Client: My target is an Fe-S metabolism associated domain-containing protein from a Marinimicrobia bacterium, possibly just one domain of it.

The target sequence is: MSIEENAKKLSEIKETFQLLSDSLDMISYLIDIGKKSHNMSDQEKTNDNIISGCTSKAWIIVSQLCDDEYYIKTDSDSHIVSGLLYILCLSINNQSKDYISSINAIDILHSIGLDGKITSQRTNGFLSAVQTLKERIN

The starting design, a 66-residue minibinder, is: MTEEERKRIETKKLTEKFNQVMGKWMGVFLNLIRTGKLTPKTFHQSMETFADIEGVFLMELEKILQ

How does it sit?

Consultant: The structures and binding outcomes here are all predictions, with no measured affinities behind them. Two binder helices lie against a largely helical site. On the first, K17 and K24 form salt bridges with target D25 and D32, while V21 rests on target L24 and S28.

On the second, T49 and I53 meet target I31, V56 covers target S23, L24 and I27, and M59 lies against target K117 and I118. Binder E48 and D52 both pair with target R122. Near the end of that helix, E60 hydrogen-bonds to target S23, and K63 to the backbone of target G116.

Client: What happens with E60→K in the binder?

Consultant: Computed binding goes down. Lysine keeps the hydrogen bond to target S23 and adds a salt bridge with target D22, but the glutamate's packing against S23 is gone. Binder K63 also loses its bond to target G116. The reversed charge may unsettle this end of the helix by more than the new pair repays.

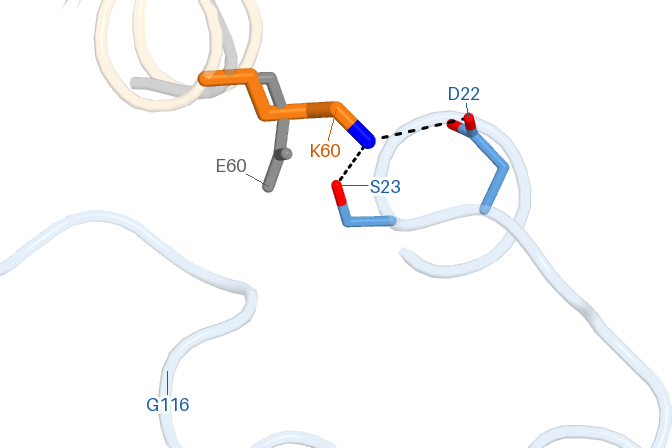
E60→K is shown near target D22, S23 and G116, with the old side chain gray, the new one orange and target residues blue. Each close-up shows one of several predicted models, with close polar atoms joined by dashes; the text goes by what most predictions agree on, which may be fewer bonds.

Client: And M59→F, next door?

Consultant: Computed binding goes down sharply. Methionine lies against target K117 and I118, whereas phenylalanine only grazes target G116, and binder K63 again loses its hydrogen bond. A flexible chain can probably follow this loop in a way that a rigid ring cannot.

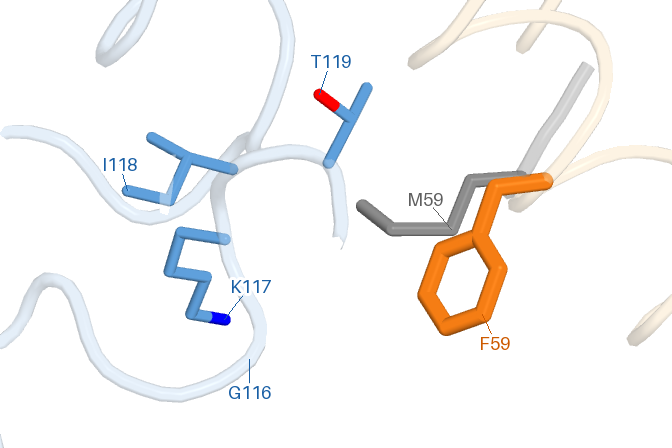
M59→F is shown with target G116, K117, I118 and T119.

Client: How does I53→M fare?

Consultant: It sends computed binding down. Both side chains on this second-helix site touch target I31. Elsewhere, binder F18 gains contact with target L24 while binder V21 leaves target S28. That exchange doesn't clearly explain the loss, though the compact, branched isoleucine may fit better.

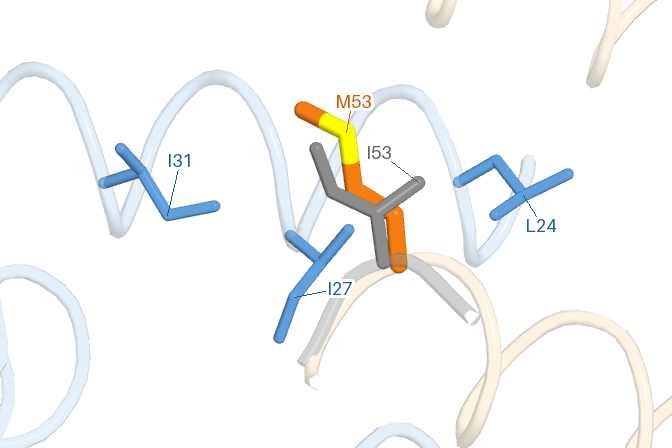
I53→M appears beside target L24, I27 and I31.

Client: What about K17→F, on the first helix?

Consultant: Down goes computed binding. The ring touches the same target residues as lysine, D22, L24 and D25, but cannot form the salt bridge with D25. Between two aspartates, a positive charge is likely worth more than extra hydrophobic surface.

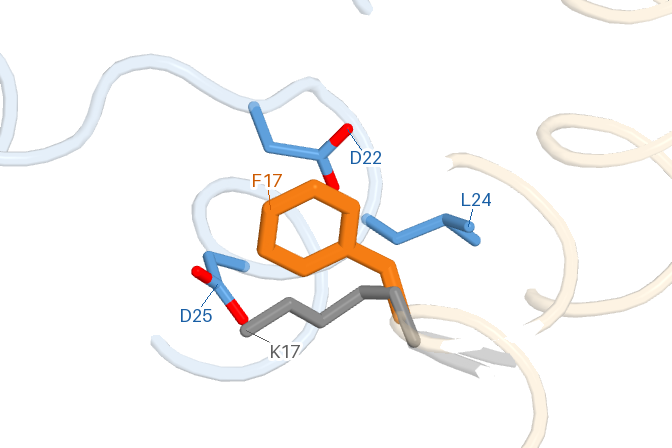
K17→F is drawn with target D22, L24 and D25.

Client: Does G23→A make a difference?

Consultant: Computed binding stays about level. Neither residue at this first-helix position has a lasting contact with the target. Alanine generally suits a helix better than glycine, and binder I53 picks up target I27, but no clear benefit follows. The starting sequence remains the best design so far.

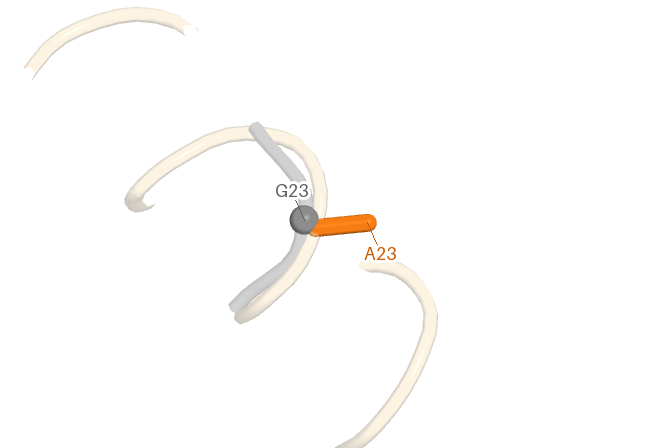
G23→A is shown with no target residue close enough to draw.

Client: What does D52→T do?

Consultant: Computed binding goes down a long way. Aspartate, on the second helix, rests on target I80 and forms a salt bridge with target R122. With threonine, the binder has no reliably predicted placement, so there are no new contacts to describe. Losing the negative charge opposite the arginine is a plausible cause.

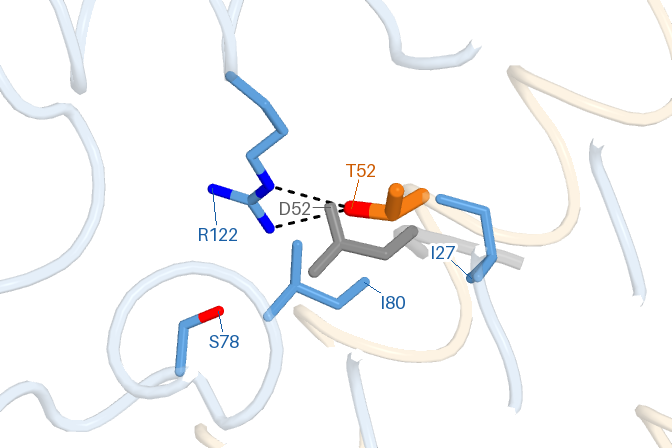
D52→T appears with target I27, S78, I80 and R122.

Client: Suppose the change is L14→F.

Consultant: Then computed binding goes down. On the first helix, leucine just brushes target L24, and phenylalanine settles against it. Binder I53 also gains target I27, while binder V21 loses target S28. The bulkier ring may nudge the helices out of position, but the contacts give no firm explanation.

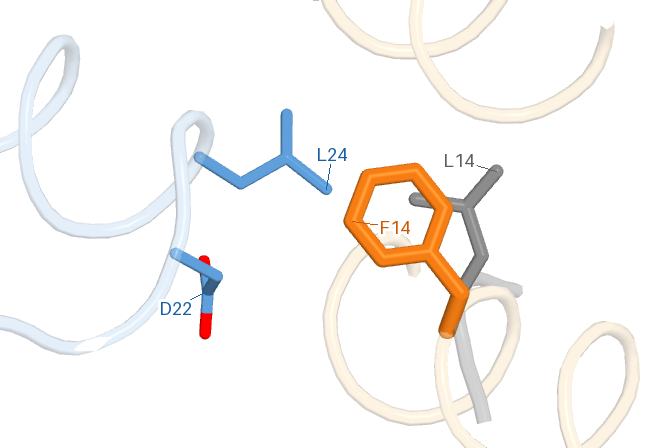
L14→F is shown beside target D22 and L24.

Client: Back at position 60, how about E60→D?

Consultant: There is little change in computed binding. Aspartate packs less against target S23 than glutamate does, but keeps the hydrogen bond and the negative charge. Since lysine keeps that bond too, charge seems the likelier difference between the two candidates. Glutamate stays.

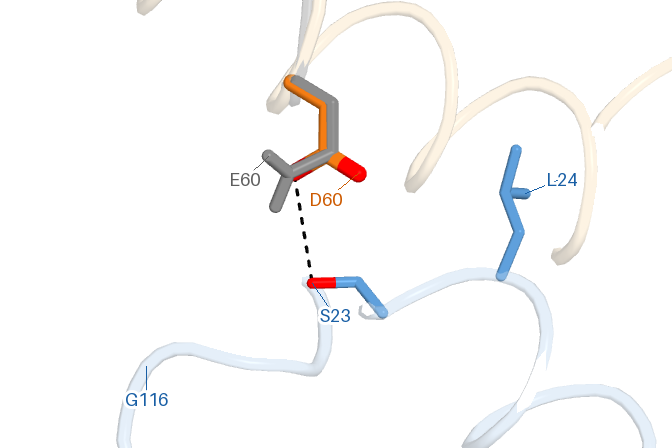
E60→D is drawn near target S23, L24 and G116.

Client: And E60→Y?

Consultant: With tyrosine, computed binding goes down. The ring lies against target S23 and L24, trading the hydrogen bond to S23 for one to the backbone of target K117. Binder L14 and F18 gain target L24, but binder K17 loses target D22 and binder V56 loses target S23. Taken together, the variants suggest that position 60 prefers an acid.

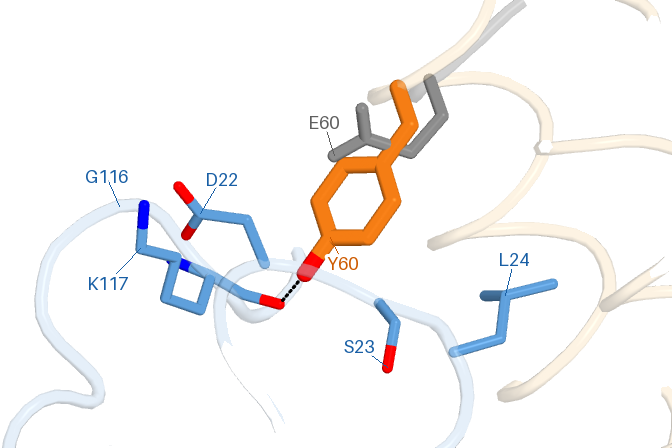
E60→Y appears among target D22, S23, L24, G116 and K117.

Client: What comes of D52→L?

Consultant: Computed binding goes down steeply. As with threonine, no dependable bound arrangement emerges. Leucine might seem suited to target I80, but it cannot replace aspartate's salt bridge with target R122. Similar results from a polar and a hydrophobic replacement point to the charge as what matters.

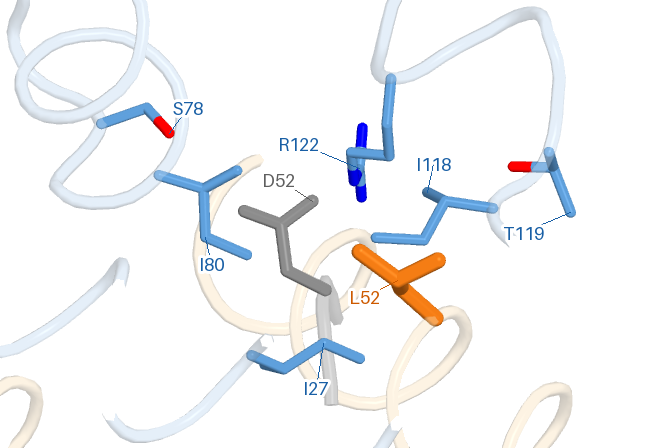
D52→L is shown with target I27, S78, I80, I118, T119 and R122.

Client: How does W25→Y turn out?

Consultant: Computed binding goes up. Tryptophan at this first-helix position has no persistent target contact. Tyrosine rests on target S28 and I31, and hydrogen-bonds to target D32 and to both the side chain and backbone of S28. Binder V21 gives up S28 in return. A smaller ring tipped with a hydroxyl appears to suit this partly polar, partly hydrophobic patch. This candidate becomes the best design so far.

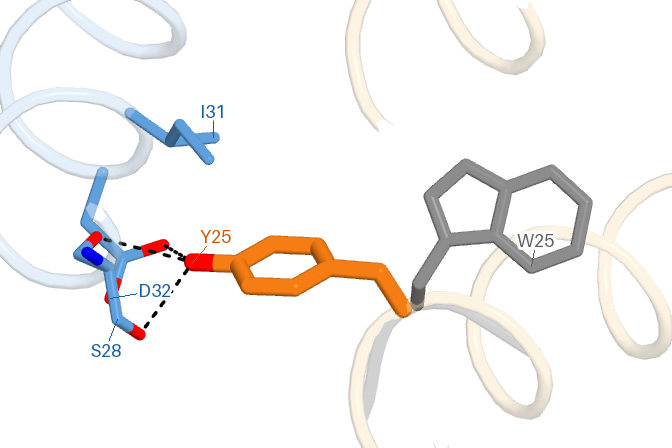
W25→Y is drawn with target S28, I31 and D32.

Client: With Y25 carried forward, what about V56→M?

Consultant: It takes computed binding down heavily. Methionine keeps valine's contacts with target S23, L24 and I27 and extends to target K117, while binder H44 and Q45 gain contacts with target D77. Those additions don't account for a loss. Possibly the longer chain crowds the space between the target's helix and loop.

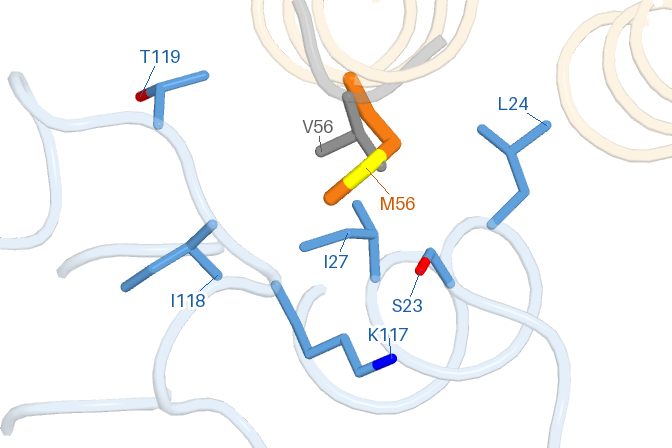
V56→M appears among target S23, L24, I27, K117, I118 and T119.

Client: What is the effect of Q45→K?

Consultant: Computed binding hardly moves. Like glutamine, lysine on this part of the second helix touches target H79, and it adds a hydrogen bond to the backbone of target S76. Binder K41 also pairs with target D42. These polar contacts may gain little over contact with water, and the change is not kept.

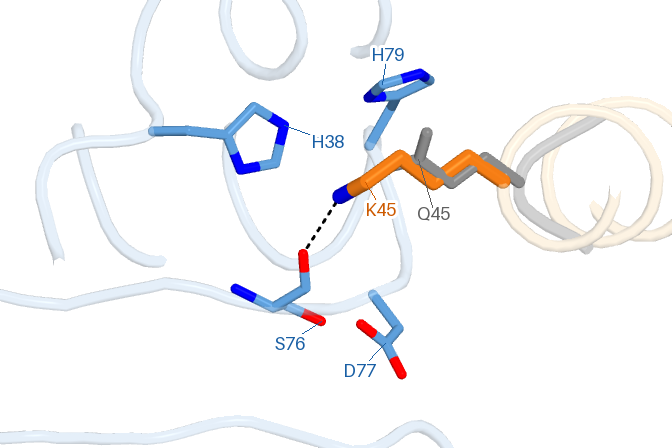
Q45→K is shown near target H38, S76, D77 and H79.

Client: And I53→R?

Consultant: Computed binding goes far down. In the best design so far, isoleucine sits against target I27 and I31. With arginine, the prediction finds no trustworthy placement for the binder. A long, charged side chain is probably a poor match for that hydrophobic pair.

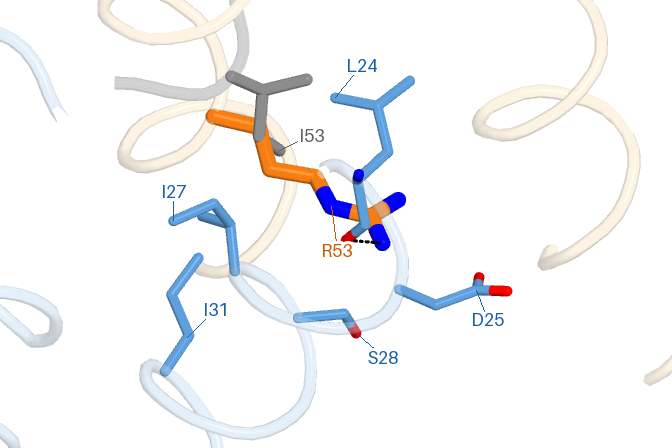
I53→R is drawn with target L24, D25, I27, S28 and I31.

Client: Does N19→Q matter?

Consultant: Computed binding is essentially unchanged. Neither amide at this first-helix position stays in touch with the target, so the extra carbon presumably has nothing to act on. Asparagine stays.

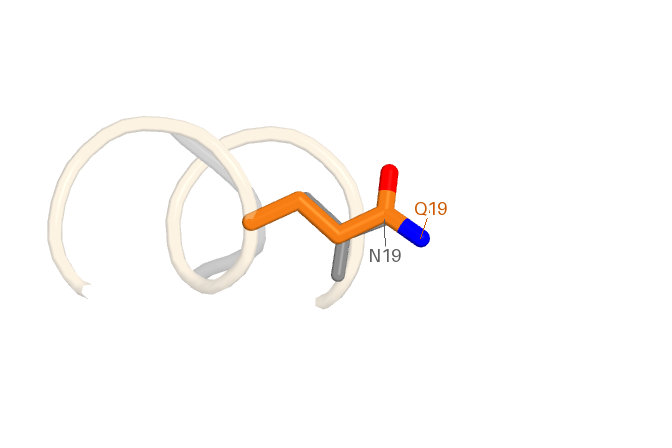
N19→Q is shown without target residues, as none lies close enough.

Client: What happens with V56→I?

Consultant: That brings computed binding down, though less than methionine does. Isoleucine preserves the contacts with target S23, L24 and I27 and adds target I118. Both larger residues touch more of the target yet fare worse, which suggests that valine already fills the available room.

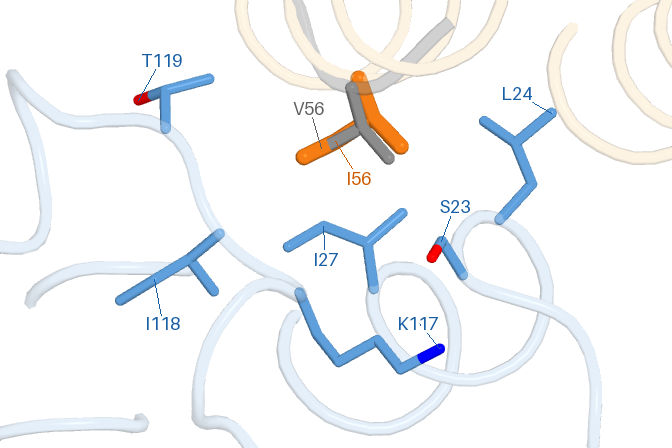
V56→I appears with target S23, L24, I27, K117, I118 and T119.

Client: How about V28→E?

Consultant: Here computed binding goes up. Valine, on the first helix, scarcely reaches target K35, whereas glutamate forms a salt bridge with it. The new charge also lies near target D32, but the attraction apparently outweighs that repulsion. Binder H44 gains a hydrogen bond to target D77 and binder E48 packs against target S78, which may contribute. E28 joins Y25 in the best design so far.

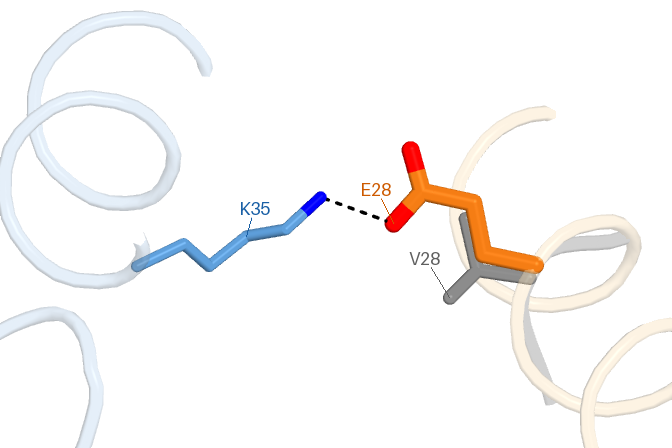
V28→E is shown beside target K35.

Client: On that background, what does E48→D do?

Consultant: Computed binding holds roughly steady. The shorter acid keeps the second helix's salt bridge with target R122, and its hydrogen bond moves from target S56 to target S78. Binder Q45 gains a bond to the backbone of target D77 as binder H44 loses that residue. The exchanges seem to balance, and glutamate is retained.

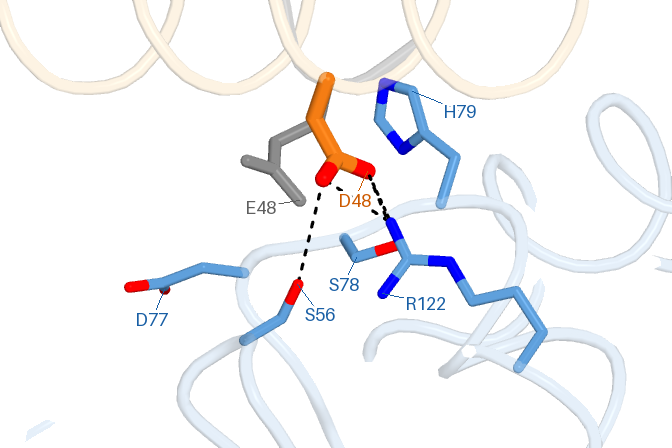
E48→D is drawn with target S56, D77, S78, H79 and R122.

Client: So which design is best overall?

Consultant: The one with W25→Y + V28→E. Its computed binding is far above that of the start, and its interface is predicted with confidence.

Its sequence is: MTEEERKRIETKKLTEKFNQVMGKYMGEFLNLIRTGKLTPKTFHQSMETFADIEGVFLMELEKILQ

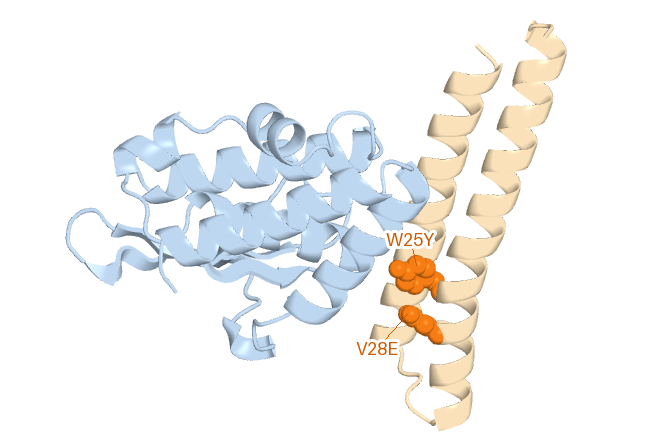
The whole final complex shows the target in pale blue, the binder in pale orange and the side chains that differ from the start as orange spheres.

Client: What does this target want from a binder?

Consultant: The predictions favor a closely fitted hydrophobic center with matched charges around it. On the binder's second helix, that means isoleucine at 53 against target I31, a small valine at 56 against target L24 and I27, and flexible methionine at 59 along target K117 and I118. They strongly favor aspartate at 52, facing target R122. Either acid serves at 48, which shares that arginine, and at 60, beside target S23.

On the first helix, they favor lysine at 17 for target D25, tyrosine at 25 for target S28, I31 and D32, and glutamate at 28 for target K35. The modest changes at binder positions 19, 23 and 45 make little predicted difference.

The predictions argue against removing the charge at 17 or 52, putting arginine or methionine at 53, enlarging 56, placing rings at 14, 59 or 60, and making 60 positive. Extra contacts alone are a poor guide here, since several candidates touch more of the target while their computed binding goes down.